# Nanobody design review: the anti-anti-sigma factor of Allokutzneria albata

The surface covered by the nanobody was a mostly helical face of the anti-anti-sigma factor from Allokutzneria albata. It was largely nonpolar, with a histidine, a few arginines and some accessible backbone among the hydrophobic side chains.

Target sequence: MIRLPLSGVLNMASAPEVLRRVHRAVASAPRGTCVVLDLDDVVLLAAAGLTTLVAARQFGRAVGVPVRFVCTQPRLVKLIRQCGLEDELPVHHDAPTAVRGLPPAPRSPQ

Starting nanobody: QVQLVESGGGVVQAGGSLRLSCAASGSLDGSTVDAWYRQAPGNVRRLVAAIFREDGNTNYEDSVRGRFTISRDNAENTVSLQMNSLKPEDTAIYYCNVLELDLERFGLDTSWGQGTQVTVSS

Predicted complex (target, then binder):
């Protein structure tokens, strides 16, 4: 896996550099490797940041390099859900789970 | 926007070769990738090969690796797929695709060709 730790504020100002990092990682990914965006150090995820993460995942899928997400911050996970982006931005608890690509398992009650 | 014109499809016996070409019009900013997808009857469209314009890196579906070669001619603004050692399982409609990460809109822009049929007979 290629792990990309993101930090600070993800907004219009930071989005281009995030996309450049994703492009480079995806373009250089060895066969059978995924790219994992680690959101655990992200302080604020603005609307442009959400758009950026969606675009990153769509790009990886289109060129055959999975882009996955890790986040343990309940606030950011809740934000993604409230924005209706659970299906576009499946967020995993840890890197091993993200690499396997298992959907986040719902807990009871289901 | 980007217009894509595919050519080179047809019917060939197993073990044969075909070369697909895709001519693109227009230009794109940012990170541009040329790709070929294919769709066999009753299946979803799947990536076959991709080439990153800026550094020439490539990615291939496992079933075609070593048999197919994607390449780009910058002077002619064309992308090609050389298909060798063709198998009946390679029978599909092949689609040219151009995609870009738009750094101003923070989105993925995609353009598709109309598709060209490749049929590999036993």
């Amino acid at each position: 896996m290629i792990r990309l730790p993101l930090s600070g504020v993800l907004n219009m100002a930071s989005a281009p550099e995030v996309l450049r990092r994703v492009h480079r990682a995806v373009a250089s990914a060895p066969r059978g490797t995924c790219v994992v965006l680690d959101l655990d150090d992200v302080v604020l995820l603005a609307a442009a940041g959400l758009t950026t993460l969606v675009a990153a995942r769509q790009f990886g899928r289109a060129v055959g390099v999975p882009v996955r997400f890790v986040c343990t911050q309940p606030r950011l996970v809740k934000l993604i859900r409230q924005c209706g982006l659970e299906d576009e931005l499946p967020v995993h608890h840890d890197a091993p789970t993200a690499v396997r690509g298992l959907p986040p398992a719902p807990r009871s009650p289901q | 926007q980007v217009q894509l014109v595919e050519s080179g499809g047809g019917v060939v016996q197993a073990g044969g070769s075909l070369r697909l070409s895709c001519a693109a019009s227009g230009s794109l900013d940012g990170s541009t990738v040329d790709a070929w997808y294919r769709q066999a009857p009753g299946n979803v469209r799947r990536l076959v090969a991709a080439i990153f314009r800026e550094d020439g890196n490539t990615n291939y579906e496992d079933s075609v690796r070593g048999r197919f070669t994607i390449s780009r001619d910058n002077a002619e603004n064309t992308v090609s797929l050389q298909m060798n050692s063709l198998k009946p399982e390679d029978t599909a409609i092949y689609y040219c695709n151009v995609l870009e990460l738009d750094l101003e809109r923070f989105g993925l822009d995609t353009s598709w060709g109309q598709g060209t049929q490749v049929t590999v007979s036993s």

Numbering runs sequentially along each chain and follows no antibody scheme. At the start, the binder's CDR1 lay against target H23, F59 and V63, while CDR2 and nearby framework covered target V26, A27, R31 and the stretch around V63. CDR3 extended from target F59 toward M12 and A48.

All structures and binding outcomes here were computed, and none was measured. A script chose the mutations, making each candidate from the running best.

## T to N at position 32 and T to Q at position 110

Neither binder threonine, T32 in CDR1 or T110 in CDR3, had a steady contact with the target. In a word, the prediction for this pair was better. N32 now rested against target H23, and Q110 grazed target A62. The histidine contact may have helped, but the two effects were not separated. Both mutations were carried forward.

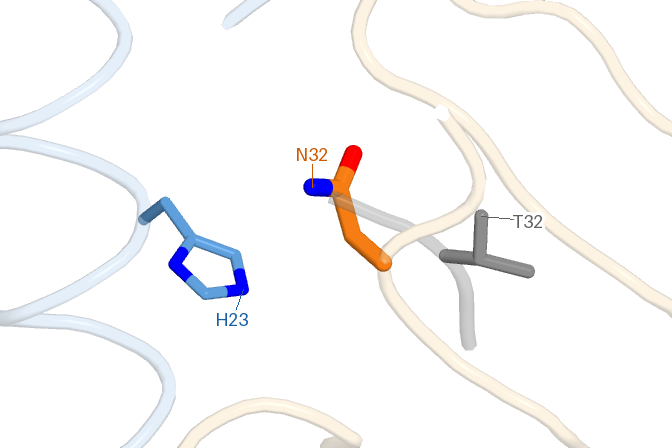
T to N at position 32 is shown beside target H23, with the old side chain gray, the new one orange and target residues blue. Only one of the repeated predictions is pictured each time, with dashes for its possible hydrogen bonds; some don't hold up in repeat predictions, and the text doesn't count them.

## L to I at position 101 and L to M at position 108

In CDR3, L101 had lain against target A55 and F59, and L108 against target Q58 and F59. The pair was evaluated for its predicted effect on binding, and the call was strongly unfavorable. The binder could not be placed reliably, so there were no new contacts to interpret. Leucine's shape may have mattered at one or both sites, since both replacements were also hydrophobic. Neither was kept.

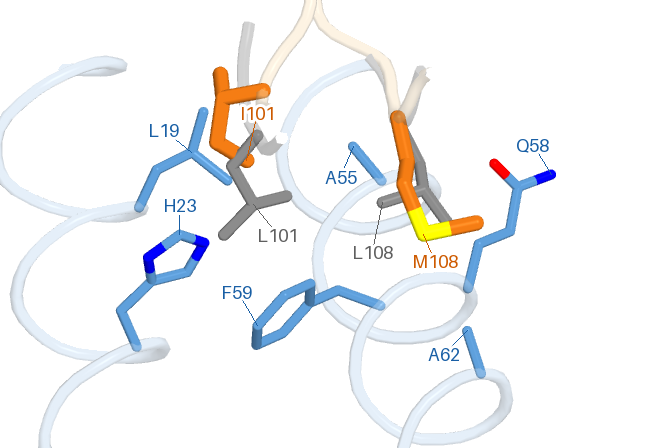
L to I at position 101 and L to M at position 108 are shown with target L19, H23, A55, Q58, F59 and A62.

## D to S at position 55

D55 in CDR2 had only brushed target A27. The variant was expected to bind about on par with the running best. Serine made the same glancing contact, suggesting that the negative charge mattered little here. The mutation was not adopted from this candidate.

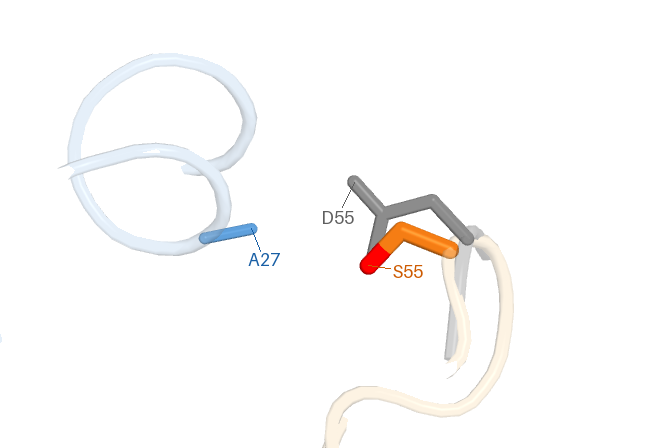
D to S at position 55 is shown beside target A27.

## F to S at position 52 and E to M at position 54

In CDR2, F52 had nestled among target V26, A27, F59 and V63, while E54 touched target H23 and formed a salt bridge with target R24. In terms of modelled binding, the pair made the binder far inferior to the running best. No dependable complex emerged. Losing the ring, the salt bridge or both could have been responsible, and the candidate was dropped.

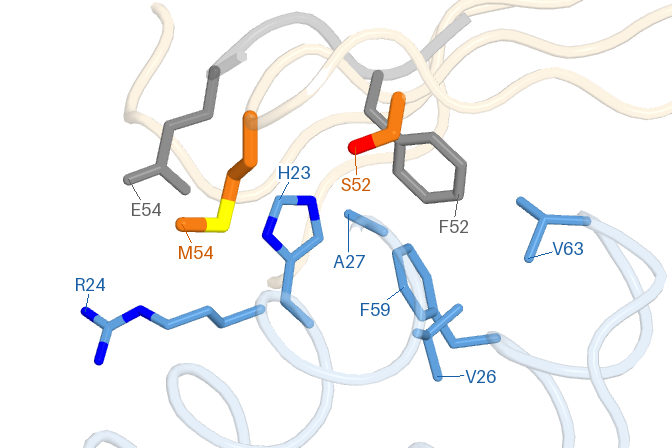
F to S at position 52 and E to M at position 54 are shown with target H23, R24, V26, A27, F59 and V63.

## L to N at position 99 and L to F at position 103

In CDR3, L99 had skimmed target A62 and V63, and L103 had rested on target P16 and L19. The prediction was that these mutations weakened binding. F103 additionally reached target R20, and N99 kept a faint contact with target A62. Other binder residues gained contacts, but L101 left target A55. The ring may have displaced the loop, or the polar amide may have suited its nonpolar surroundings poorly. Both leucines stayed.

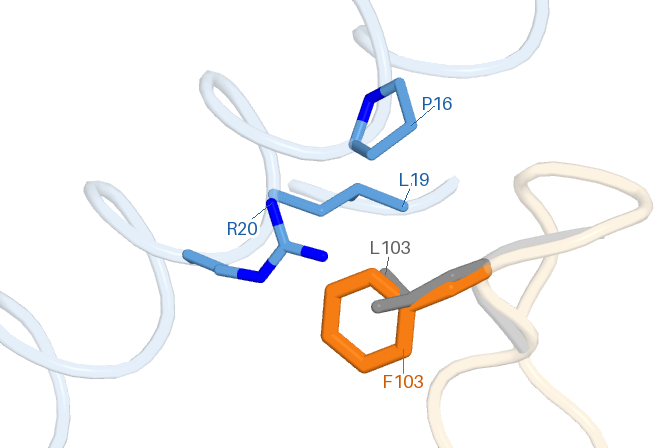
L to F at position 103 is shown with target P16, L19 and R20.

## V to I at position 33 and F to S at position 106

V33 in CDR1 had touched target F59 and V63, while F106 in CDR3 sat among target M12, A15, P16, L19, A48 and T51. Against the running best, the pair was predicted to leave a much poorer binder. I33 kept valine's partners, whereas S106 traded that whole patch for contact and a hydrogen bond with target T52. Lost hydrophobic burial was a plausible cause, though the added bulk at position 33 could have contributed. Neither mutation was retained.

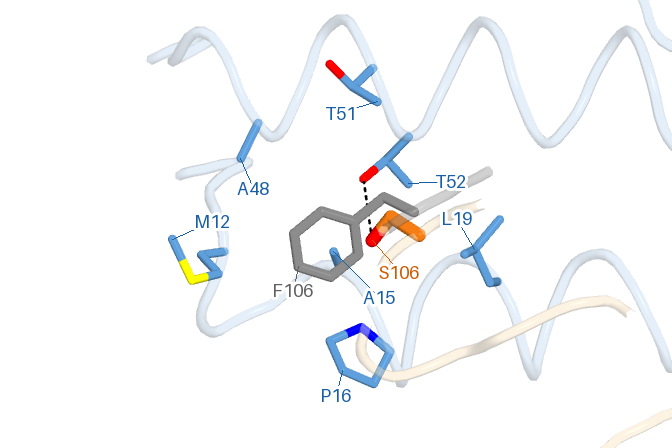
F to S at position 106 is shown with target M12, A15, P16, L19, A48, T51 and T52.

## F to S at position 52

This candidate changed only the CDR2 ring that lay among target V26, A27, F59 and V63. Summed up briefly, the computed result was far worse. Again the binder had no trustworthy placement, so this mutation sufficed even with E54 intact. A small polar side chain presumably could not cover the nonpolar patch. F52 stayed.

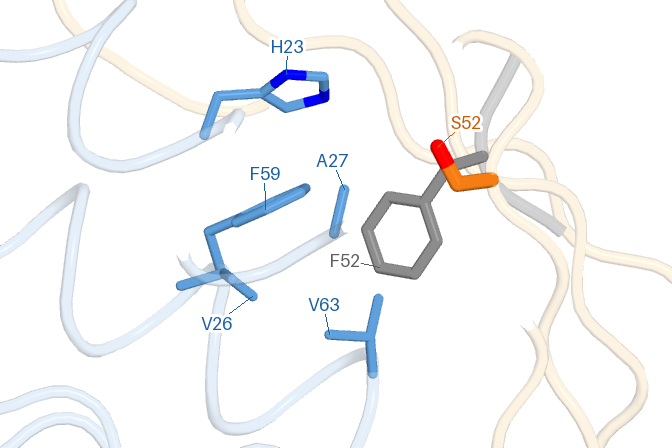
F to S at position 52 is shown with target H23, V26, A27, F59 and V63.

## V to A at position 33

The binder's V33 had leaned on target F59 and V63. When the mutation was evaluated for modelled binding, the call was favorable. A33 kept only target F59, but its neighbor N32 gained hydrogen bonds to target H23, including a backbone one, and contact with target F59. The smaller side chain probably let CDR1 settle closer. This candidate became the running best.

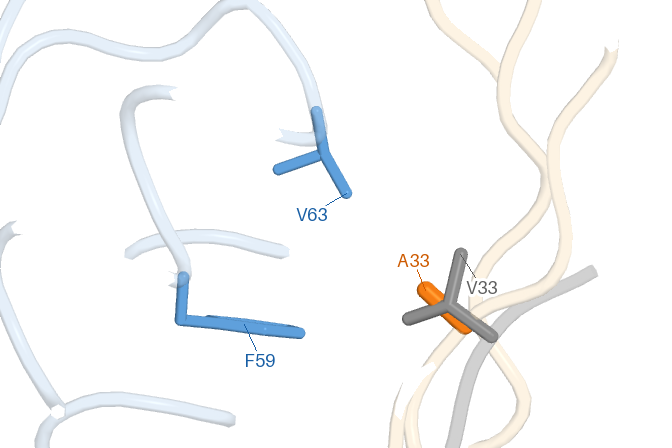
V to A at position 33 is shown with target F59 and V63.

## R to K at position 53 and F to W at position 106

R53 in CDR2 had no lasting target contact, while the binder's F106 occupied the patch formed by target M12, A15, P16, L19, A48 and T51. The variant was expected to bind more weakly than the running best. W106 gained target T52 but lost P16, L19 and T51. The larger ring may have fitted less well, although the lysine was never tested alone. Both were discarded.

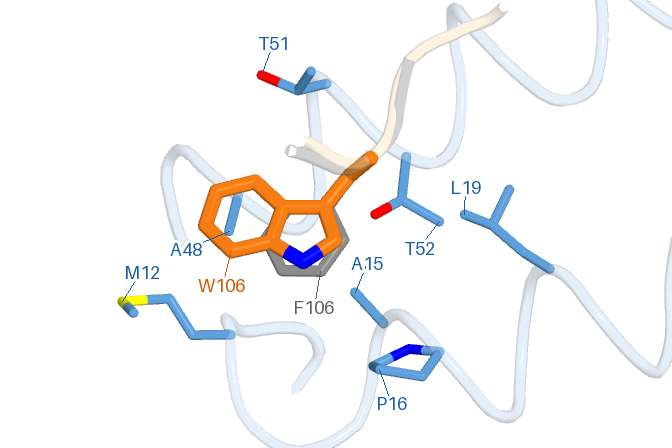
F to W at position 106 is shown with target M12, A15, P16, L19, A48, T51 and T52.

## N to T at position 32 and N to S at position 59

The binder's N32 had hydrogen-bonded to target H23 and touched target F59, while N59 in CDR2 bonded to the backbone of target V63 and G64. For predicted binding, this candidate was far inferior to the running best. T32 kept its neighbors without the hydrogen bonds, S59 merely grazed target V63, and several CDR3 contacts disappeared. The shorter hydroxyl side chains probably could not reproduce the amides' bonding geometry, though each one's share was unknown. Both asparagines stayed.

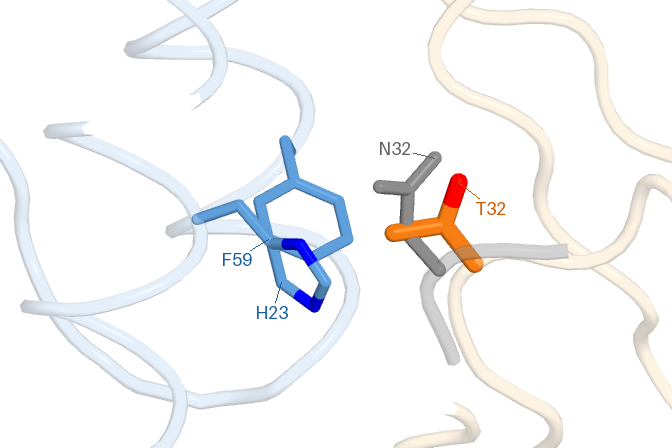
N to T at position 32 is shown with target H23 and F59.

## L to V at position 108

L108 in CDR3 had lain across target Q58 and F59. The modelling suggested that this mutation weakened binding. V108 kept both partners and added target A55, but nearby CDR3 contacts shifted and binder N32 lost its hydrogen bonds to target H23. The shorter, branched side chain may have altered how the binder sat, at a cost to CDR1. Leucine was retained.

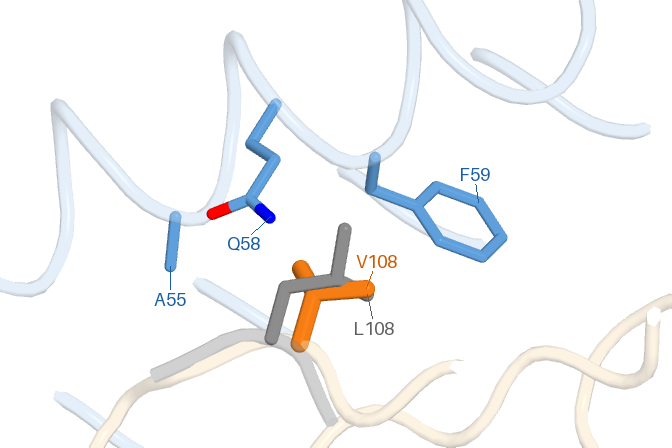
L to V at position 108 is shown with target A55, Q58 and F59.

## D to S at position 55 and G to R at position 107

The binder's D55 had brushed target A27, and G107 in CDR3 had lightly touched target T51 and A55. Against the running best, the pair was predicted to give a better binder. S55 still grazed target A27 and R107 only skimmed target A55, while a few contacts elsewhere, including binder N32's backbone hydrogen bond, were lost. The contacts did not explain the gain. Serine alone had been neutral in an earlier background, which pointed tentatively to the arginine. Both were carried forward.

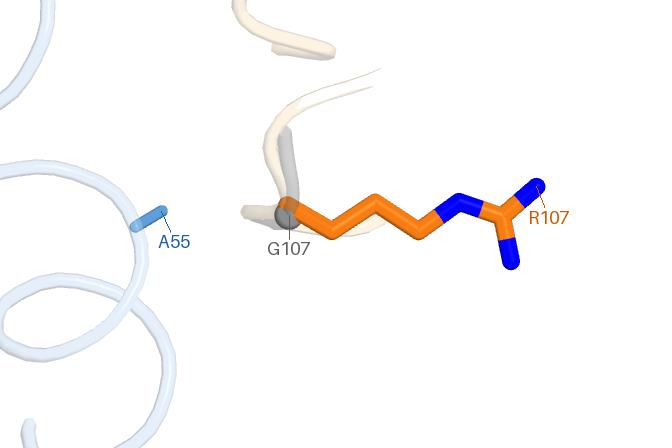
G to R at position 107 is shown beside target A55.

## A to V at position 33 and F to S at position 52

By now the binder's A33 only skirted target F59 and V63, while F52 still covered those residues and target V26 and A27. In short, predicted binding was much worse. No credible arrangement of the complex was found, as with every earlier serine at position 52. Loss of the ring was probably enough, whatever valine contributed. The running best was unchanged.

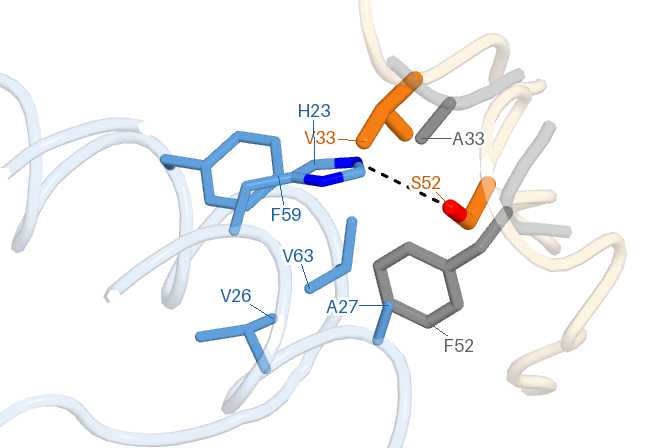
A to V at position 33 and F to S at position 52 are shown with target H23, V26, A27, F59 and V63.

## E to V at position 54 and R to S at position 105

In the running best, E54 in CDR2 had just a faint contact with target H23, as did R105 in CDR3 with target T51. On evaluation, the computed effect on binding was about neutral. V54 had no steady partner, and S105 still brushed target T51. Both positions appeared peripheral, particularly as E54's earlier salt bridge was already absent. Neither mutation was adopted.

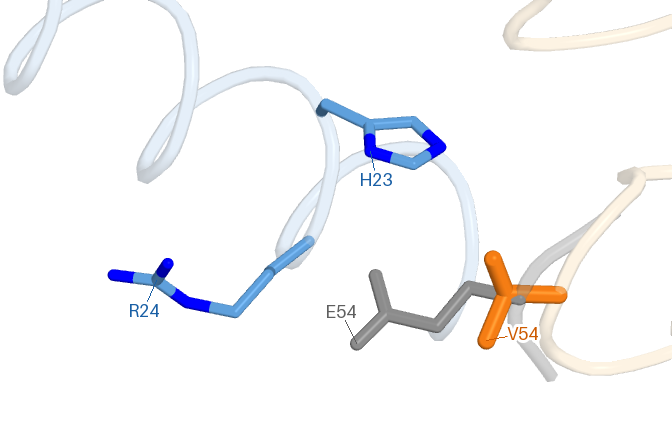
E to V at position 54 is shown with target H23 and R24.

## S to I at position 55 and L to E at position 108

The binder's S55 had grazed target A27, and L108 had rested on target Q58 and F59. This variant was expected to bind far more weakly than the running best. Both new residues kept the same partners. Placing a carboxylate against the target's aromatic ring likely carried a desolvation cost, though the isoleucine's effect was not isolated. The candidate was set aside.

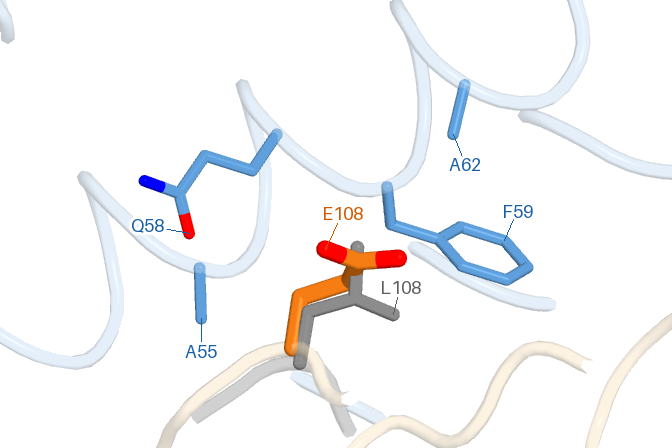
L to E at position 108 is shown with target A55, Q58, F59 and A62.

## L to Y at position 101

L101 in CDR3 had sat against target A55 and F59. In terms of predicted binding, the mutation made the binder inferior to the running best. Y101 kept target A55, reached L19 and hydrogen-bonded to T52, but left F59. Binder L103 lost target L19, and binder F106 lost target P16 and L19. The tyrosine seemed to crowd its neighbors off their patch, and it was not kept.

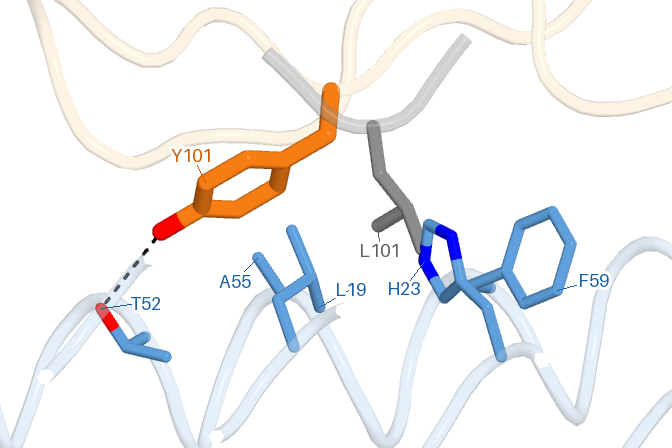
L to Y at position 101 is shown with target L19, H23, T52, A55 and F59.

## The resulting design

The best design overall combined T to N at position 32, V to A at position 33, D to S at position 55, G to R at position 107 and T to Q at position 110. It was predicted to bind far better than the start, and its interface was modelled with confidence.

Final nanobody: QVQLVESGGGVVQAGGSLRLSCAASGSLDGSNADAWYRQAPGNVRRLVAAIFRESGNTNYEDSVRGRFTISRDNAENTVSLQMNSLKPEDTAIYYCNVLELDLERFRLDQSWGQGTQVTVSS

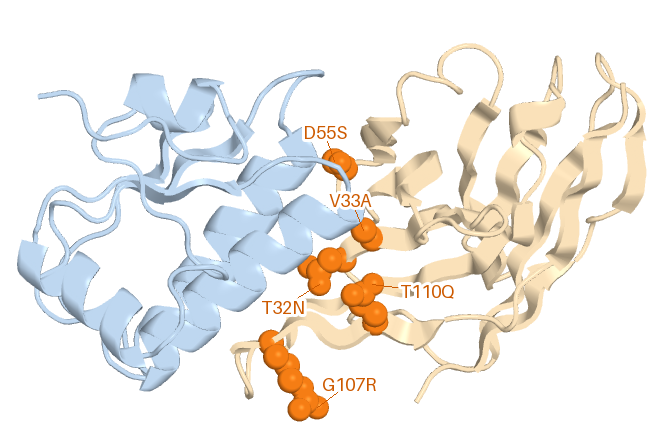
The whole final complex is shown with the target pale blue, the binder pale orange and side chains that differ from the start as orange spheres.

## What this target wants from a binder

The predictions favored two phenylalanines on the binder: F52 against target V26, A27, F59 and V63, and F106 in the patch around target M12, L19 and A48. Between them, they favored leucines at binder positions 101 and 108 beside target F59, with binder L103 next to target P16 and L19.

The preferred polar contacts came from binder N32 to target H23 and from binder N59 to the backbone of target V63 and G64, with a small alanine at position 33 apparently making room. Binder Y37 and N57 also bonded to target backbone but were never varied. Arginine at binder position 107 was tentatively favored, while positions 54, 55 and 105 tolerated some change.

The predictions argued most clearly against serine at binder position 52. Tyrosine at 101 and valine at 108 were each unfavorable alone. Paired mutations also cautioned against serine or tryptophan at 106, glutamate at 108, and replacing the asparagines at 32 and 59 together. Preserving the fit on the nonpolar patches generally fared better in the models than gaining a new contact at their expense.